Reshaping an antibody against a Chitinophaga VOC family protein

The starting design is an antibody Fv that lays its heavy CDR-H3 loop across the strands of a VOC family protein from Chitinophaga, with CDR-H1 and the light chain touching on either side. All structures and binding outcomes here are computed, and none comes from an assay. Residues are numbered sequentially along each chain, not by an antibody scheme.

Target: MTTVNKPAGSNTVSPYFIVNDGEKFLGFLKDVLGATENGVYRSDDGQIIHAQLRMGDDGGIMFGVAKPEWPAETGSVFVYVGDTDGIYKKALAQGSESRQAPEDKDYGRAAGFRDPFGNTWWITQV

Starting design: VH: QVQLQESGPGLVKPSETLSLTCSVSGASIKNRPWIWIRQPAGKGLEWIGRFLDEGNIVYNPSLRSRVTMSVDTSKNQFSLKLTSVTAADTAVYYCARGKFLLYFVTGIEYWGQGTLVTVSS VL: DIQMTQSPATLSASVGDRVSITCRASQSINDWVAWYQQKPGKAPKLLIYKAKFLESGVPSRFSGSGSGSEFTLTISSLQPDDFAIYYCQQDDSYPWTFGQGTKVEIK

Modelled complex:
């Protein structure tokens, strides 16, 4: 077992998203996925530069707002959740596209959607 | 408009502690990368350190044993202390703010006017 | 520590000239370079960050280029306000280090 030095409360691995609309993505993470803010860094005129959020007891994600120096990049993540059907419904209501409607699988109740920012979320309730 | 202003004694005796404060106006001091740089007369620039938060401070190794940086959020100020000074520490001292690009710091976007500190008997 | 070596040390030029200053890093630093202008008695002013991106409010006659270990600051048409000392700086690795400076003066 290998441990690494990191700030207290940080994950060894964190997904890092780069999106074109920071306020909308922050709202999506909080409202759809139940994330909580763990730091929002803003420019002098109040625009988001970088944000960190907690998800569940032991997870987290980060994102930055795209700039010409560092354009937007899309990604995919898998998330264990407490309410697959509820989260899926909220995601679609906020403009996500379905990738898989909620369905019982051997590994749990699973669903998938692509958010309005181009990222894919695979969710599973065990 | 963001402005940075250095303050502190202009004359410090050898072996004593150099103490400077930077007052920040037009922006909050929280969640920003704060930097000290110095420039001896007629010479180049030397980076002293960068403060991001209490758990994320980096000092120049050449000064690490003598330098401390801190932030007072209630006063919107950040500070530099350099102990056991000698004539080699005579320089113009600048406080500054780094530029964020995502979570990286790249470039020093705002500088104070600079304050001369002379180390002499 | 990463050494930043500028050339030339002094550059004599006339208004309207195209001038270039080079900066060489002692190891690869990708594009983590900034350029500053300093006038007598004043603090440095950021011109270029990330090797080639112009800081807000800086005239478009300034440009930066390069990657890896060699970088160039170019002034396409020198103006009277541009006579100053210019510094490169790497922010790839701590400690951050500056070049020794290049003085641009009137010919």
């Amino acid at each position: 077992m290998t441990t690494v030095n990191k700030p207290a409360g940080s994950n060894t691995v964190s997904p890092y998203f780069i999106v074109n609309d920071g306020e909308k993505f922050l709202g999506f993470l909080k409202d759809v996925l139940g994330a909580t803010e763990n730091g929002v860094y803003r420019s002098d005129d109040g625009q988001i530069i970088h944000a960190q959020l907690r998800m569940g007891d032991d997870g987290g994600i980060m994102f930055g707002v795209a700039k010409p120096e560092w354009p937007a990049e899309t990604g995919s993540v898998f998330v264990y959740v407490g309410d697959t059907d509820g989260i899926y419904k909220k995601a679609l209501a906020q403009g996500s596209e379905s990738r898989q409607a909620p369905e019982d699988k051997d590994y749990g109740r699973a669903a998938g959607f692509r958010d309005p920012f181009g990222n894919t979320w695979w969710i599973t309730q065990v | 408009q963001v402005q940075l202003q250095e303050s502190g004694p202009g004359l410090v005796k050898p072996s004593e502690t150099l103490s400077l404060t930077c007052s920040v106006s037009g922006a909050s001091i929280k969640n920003r990368p704060w930097i000290w740089i110095r420039q001896p007369a007629g010479k180049g620039l030397e980076w002293i350190g960068r403060f991001l938060d209490e758990g994320n401070i980096v000092y120049n190794p050449s000064l690490r044993s003598r330098v401390t940086m801190s932030v007072d959020t209630s006063k919107n100020q950040f500070s530099l202390k350099l102990t056991s000074v000698t004539a080699a520490d005579t320089a113009v001292y600048y406080c500054a703010r780094g530029k964020f690009l995502l979570y990286f710091v790249t470039g020093i976007e705002y500088w104070g006017q600079g304050t001369l500190v002379t180390v002499s008997s | 520590d990463i050494q930043m070596t500028q050339s030339p040390a002094t550059l004599s030029a006339s208004v309207g000239d195209r001038v270039s200053i080079t900066c060489r890093a002692s190891q690869s630093i990708n594009d983590w370079v900034a350029w500053y202008q300093q006038k007598p008695g004043k603090a440095p002013k950021l011109l270029i960050y990330k090797a080639k991106f112009l800081e807000s409010g800086v005239p478009s006659r300034f440009s930066g280029s390069g990657s890896g270990s060699e970088f160039t600051l170019t002034i396409s048409s020198l103006q009277p306000d541009d006579f100053a000392i210019y510094y490169c700086q790497q922010d790839d690795s701590y400690p951050w280090t500056f070049g020794q400076g290049t003085k641009v003066e009137i010919k």

In CDR-H3, heavy F100 rests on target Y41 and I49, heavy L102 on target I18, G64 and W70, and heavy Y103 on target Y16 and H50. Heavy L101, heavy F104 and light W32 also surround target W70. Heavy R32 and R97 form salt bridges to target D44, while light Y49 and F53 meet target E69.

The first trial is heavy L102I + light F53I, and by the model's reckoning it binds more weakly than the start. Leucine lay against target I18, G64 and W70, and phenylalanine against target E69. The variant has no reliable pose, so I can only suspect that branching nearer the backbone fits one of these sites poorly.

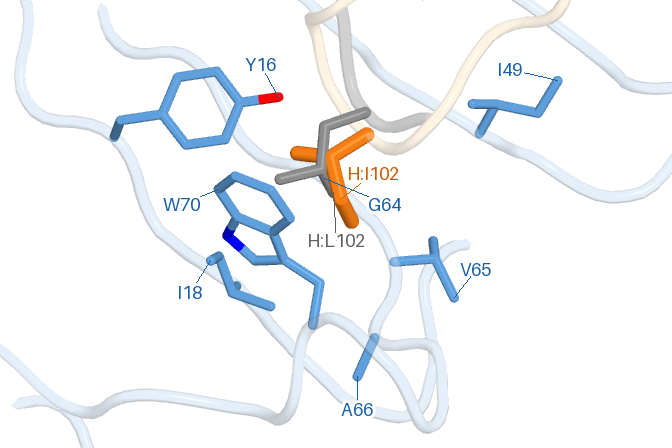
Heavy L102I near target I18, G64 and W70, with the old side chain gray, the new one orange and target residues blue. In every panel, a dashed line is a polar contact in that particular model; only those that persist from model to model count as bonds in the text.

Heavy N31S + L101D keeps predicted binding about steady. Serine touches target Y41 as asparagine did. Aspartate gives up leucine's packing on target E69 and W70 and forms a salt bridge to K67, but sits near the like charge of E69. Gain and cost may cancel, and the start stays in place.

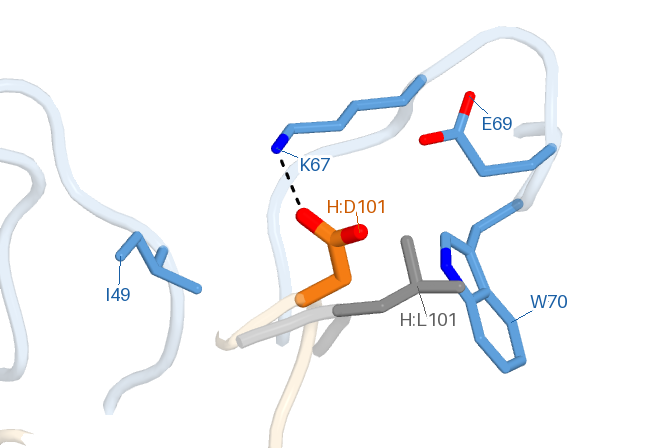
Heavy L101D near target K67, E69 and W70.

With heavy N31Y + D53E, predicted binding is enhanced. The tyrosine covers target G39 as well as Y41, and glutamate, one carbon longer than an aspartate that made no steady contact, hydrogen-bonds to Y41. Heavy Y103 also gains packing on target Y41 and a hydrogen bond to Q52. Either substitution could be responsible, and both go forward in the best design so far.

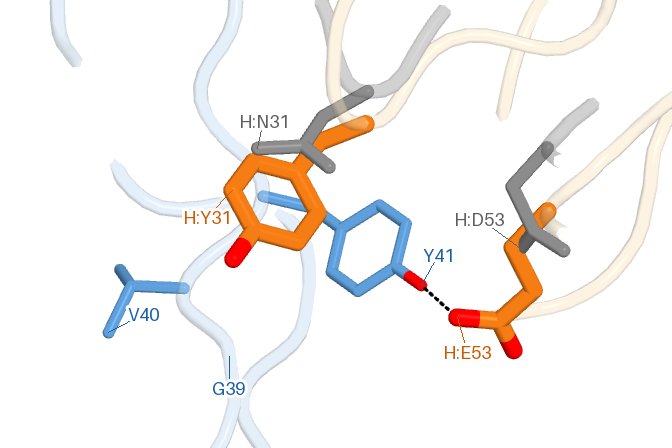
Heavy N31Y and D53E beside target G39, V40 and Y41.

The model makes heavy L102Y + F104L a weaker binder than the best design so far. Tyrosine keeps leucine's partners and adds a hydrogen bond to the backbone of target W70, and L104 still touches that tryptophan. But heavy E53 and Y103 lose target Y41, and heavy L101 loses target K67, as though the bulkier ring nudges the loop aside.

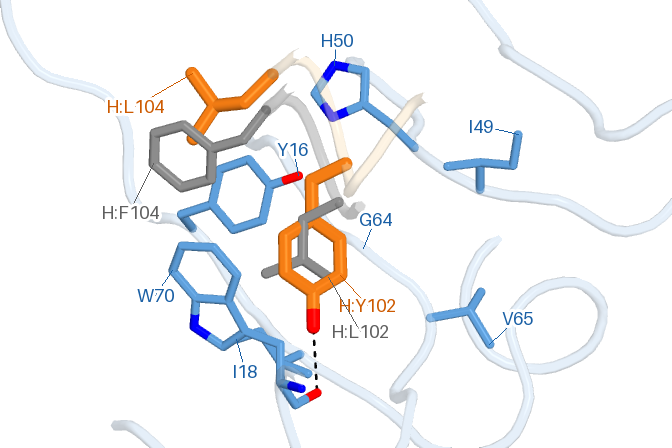
Heavy L102Y and F104L with target Y16, I18, G64 and W70.

Heavy F100L + light F53Y raises predicted binding, and both substitutions are kept. Leucine packs on target Y41 and I49 just as phenylalanine did, so a ring seems unnecessary there. Light Y53 keeps target E69 but leaves P68, while heavy Y31 picks up target V40. These small shifts don't clearly explain the gain.

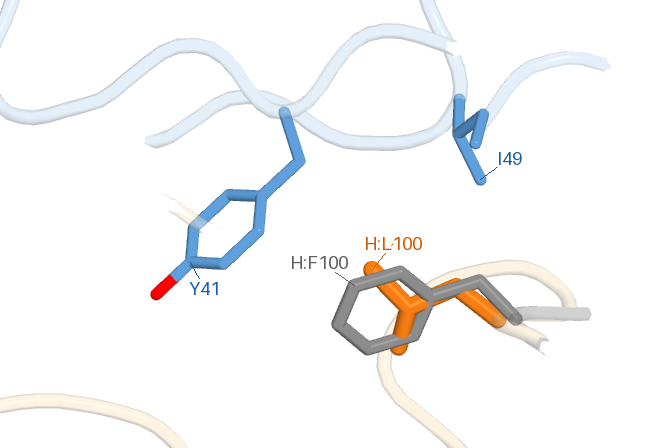
Heavy F100L against target Y41 and I49.

With heavy R32Q + I108V, predicted binding is roughly preserved, and the pair is not adopted. Glutamine holds the hydrogen bond to the backbone of target R42 but loses the salt bridge to D44. Heavy Y110 gains a hydrogen bond to D44, which may compensate. Neither residue at heavy 108 makes steady contact with the target.

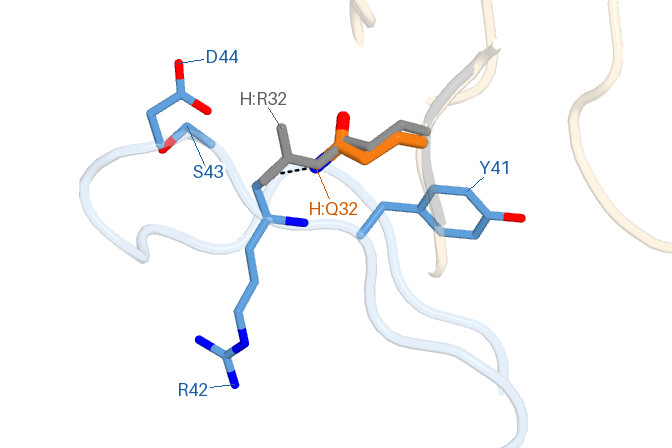
Heavy R32Q near target R42, S43 and D44.

By the model's reckoning, heavy L100Y + Y103T binds far more weakly than the best design so far. Position 100 keeps its partners. Heavy Y103, though, packed on target Y16, Y41, H50 and M62, hydrogen-bonded to Q52, and bonded through its own backbone to Y16. Threonine retains only the packing on Y16 and H50, making its short reach the likelier cause.

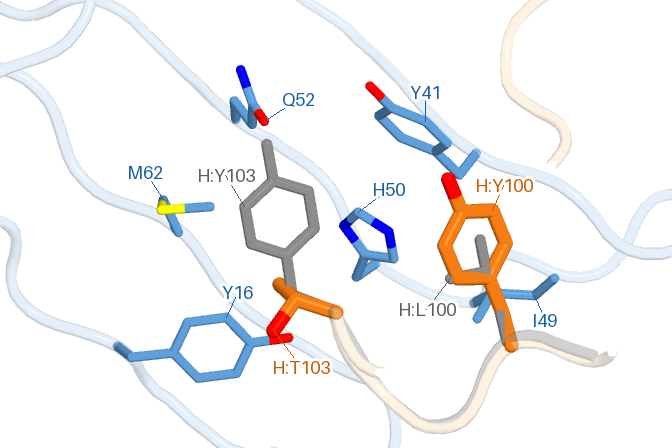
Heavy Y103T and L100Y among target Y16, Y41, I49, H50 and Q52.

Heavy N56R + light K50Y lowers predicted binding. Arginine touches target P7 as asparagine did, and tyrosine adds target E69 to the lysine's contact with W70. Elsewhere, heavy Y31 loses target V40 and heavy Y103 loses its bond to target Q52. Removing a positive charge near E69 may also cost something.

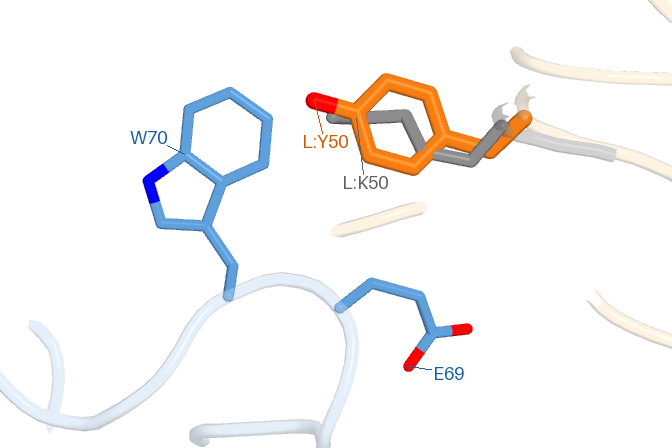
Light K50Y beside target E69 and W70.

With heavy F104L + T106P, predicted binding is enhanced, and this becomes the best design so far. Leucine takes over the packing on target W70, and proline, like threonine, has no steady target contact. Light K50 gains target E69, while heavy L52 loses target Y41 and heavy L101 loses target W70. The contacts offer little explanation, though proline might stiffen the loop in a useful shape. That F104L is tolerated here points to L102Y as the trouble in their earlier pairing.

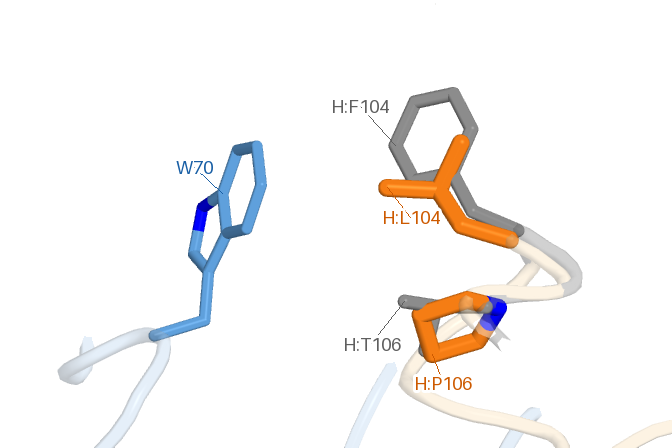
Heavy F104L and T106P with target W70.

The model rates heavy Y103D + light Y53L a far weaker binder and cannot place it with confidence. Aspartate puts a short, charged group where a ring spanned target Y16, Y41 and H50, and leucine replaces the ring on target E69. The first change looks more damaging, given the threonine result, but they aren't separated.

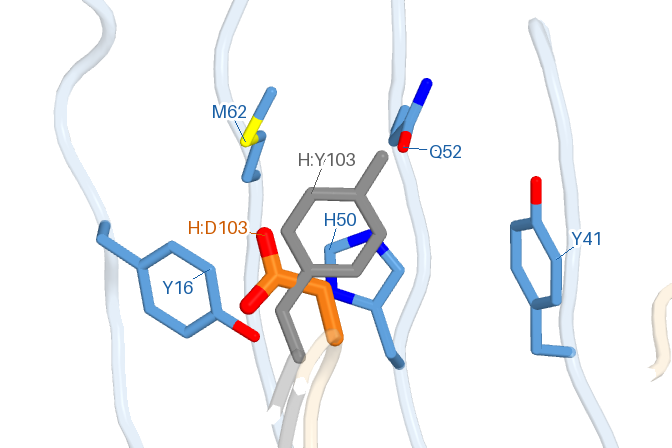
Heavy Y103D near target Y16, Y41, H50 and Q52.

Heavy Y31W + L102W sharply lowers predicted binding, again leaving no trustworthy pose. Tyrosine lay along target G39, V40 and Y41, and leucine sat among target Y16, I18, G64 and W70. Tryptophan may be too large for either site.

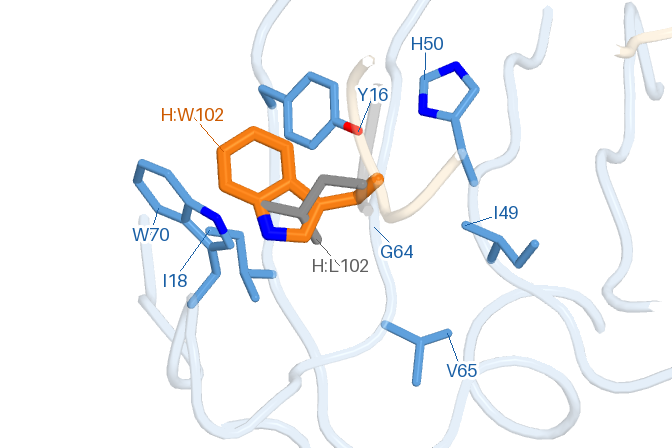
Heavy L102W among target Y16, I18, G64 and W70.

With heavy R97K + light Y53K, predicted binding is greatly diminished and the pose is uncertain. Both lysines might seem suited to the acidic target residues nearby, D44 and E69 respectively. Yet lysine lacks both arginine's forked salt-bridging group and tyrosine's flat packing face, so matching charge is apparently not enough.

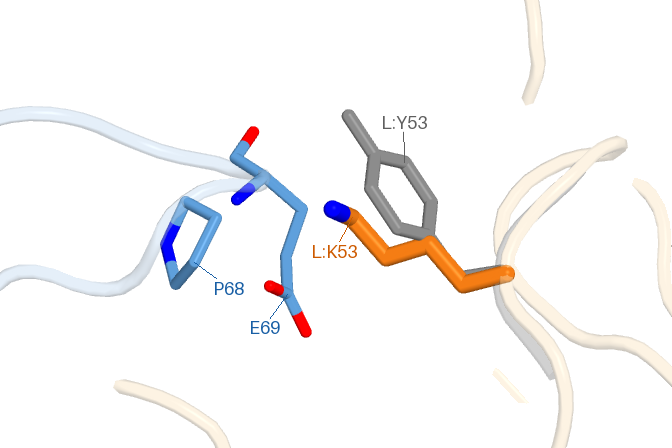
Light Y53K near target P68 and E69, with the variant laid onto the earlier design's pose.

By the model's reckoning, heavy Y31N + L102F is a much weaker binder. Asparagine gives up target G39 but hydrogen-bonds to the backbone of V40, and phenylalanine keeps all of leucine's partners. Next door, heavy Y103 loses its hydrogen bonds to target Y16 and Q52. A ring at 102 may again be displacing its neighbor, although undoing N31Y could contribute too.

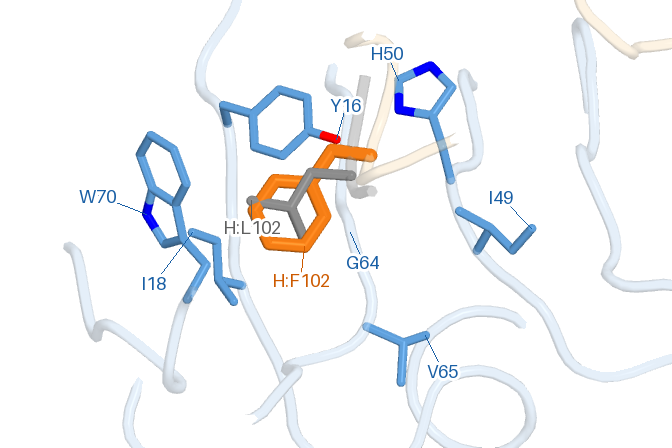
Heavy L102F among target Y16, I18, G64 and W70.

Heavy L102M + light W32F lowers predicted binding. Methionine keeps leucine's contacts and extends to target V65 and A66, and phenylalanine still packs on target W70. The contacts don't account for the drop, though a more flexible chain or a smaller ring could each play a part.

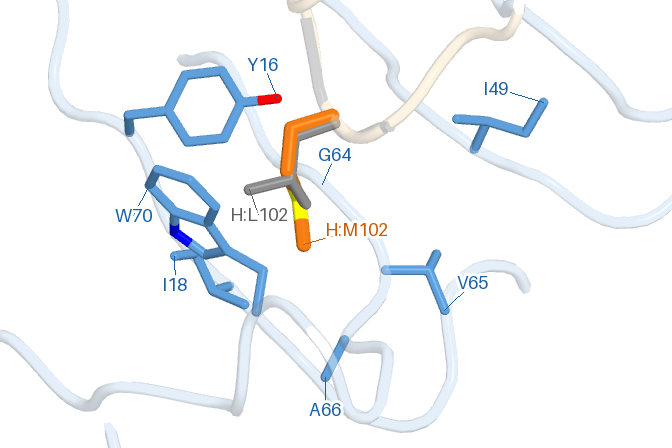
Heavy L102M with target I18, G64, V65, A66 and W70.

With heavy Y103P + light Y49D, predicted binding is heavily diminished, and no dependable pose emerges. Proline has neither tyrosine's reach nor a backbone NH to donate. Aspartate replaces a tyrosine that packed on and hydrogen-bonded to target E69, and would presumably repel it. Either change could suffice.

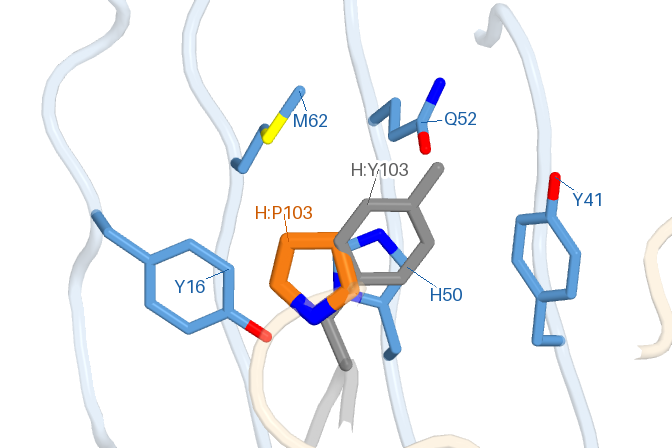
Heavy Y103P near target Y16, Y41, H50 and Q52.

The model finds heavy L102H + light K50Y weaker than the best design so far. Histidine retains leucine's partners and adds a hydrogen bond to the backbone of target V65, but heavy Y103 stops packing on target Y16. Light Y50 touches target E69 and W70 as lysine did. Both positions have featured in earlier losses, so I can't assign this one.

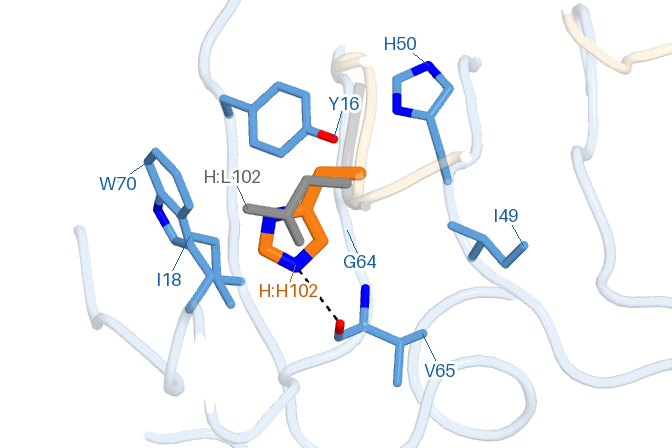
Heavy L102H with target Y16, I18, V65 and W70.

Heavy Y31H + L100R lowers predicted binding steeply, with no convincing pose. Histidine offers a smaller ring to target G39, V40 and Y41, and arginine brings a charge to the largely nonpolar patch of target Y41 and I49. Both plausibly weaken the packing around Y41.

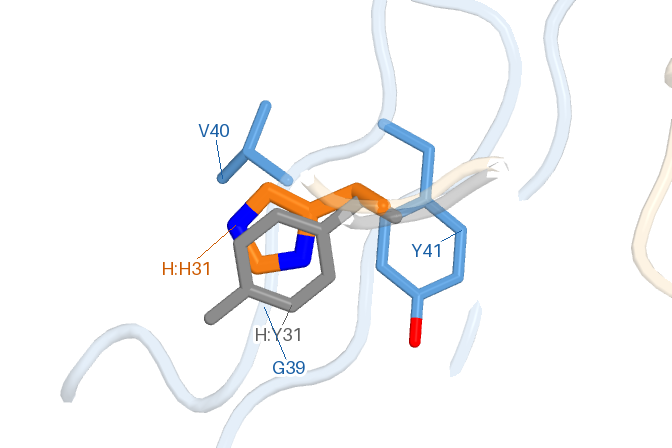
Heavy Y31H beside target G39, V40 and Y41.

The best design overall carries heavy N31Y + D53E + F100L + F104L + T106P and light F53Y. It is predicted to bind far better than the start, with moderate confidence in the modelled interface.

Final design: VH: QVQLQESGPGLVKPSETLSLTCSVSGASIKYRPWIWIRQPAGKGLEWIGRFLEEGNIVYNPSLRSRVTMSVDTSKNQFSLKLTSVTAADTAVYYCARGKLLLYLVPGIEYWGQGTLVTVSS VL: DIQMTQSPATLSASVGDRVSITCRASQSINDWVAWYQQKPGKAPKLLIYKAKYLESGVPSRFSGSGSGSEFTLTISSLQPDDFAIYYCQQDDSYPWTFGQGTKVEIK

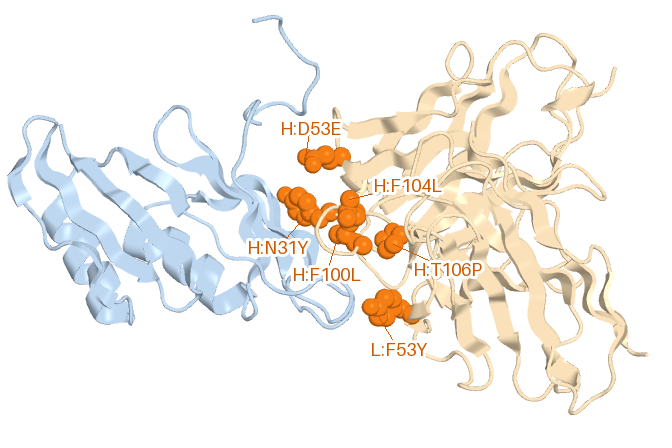
The whole final complex, with the target pale blue, the binder pale orange and side chains that differ from the start as orange spheres.

Substitutions always came in pairs, so the preference at any one position is an inference. On the target's strands, the predictions favor tyrosine at heavy 103, spanning target Y16, Y41 and H50 and reaching Q52, beside leucine at heavy 102, among target Y16, I18, G64 and W70. Every variant that replaced either was predicted to bind less well, even when it added contacts. Around target Y41 they favor tyrosine at heavy 31, glutamate at heavy 53 and leucine at heavy 100.

At the edges, they favor keeping heavy R97 on target D44, while the charge of heavy R32 seems dispensable. Target E69 and W70 appear suited by light W32, Y49, K50 and Y53, with leucine at heavy 104 and proline nearby at heavy 106. The predictions argue against rings at heavy 102, small residues at heavy 103, a charge at heavy 100, and trading the tyrosines on target E69 for charged side chains.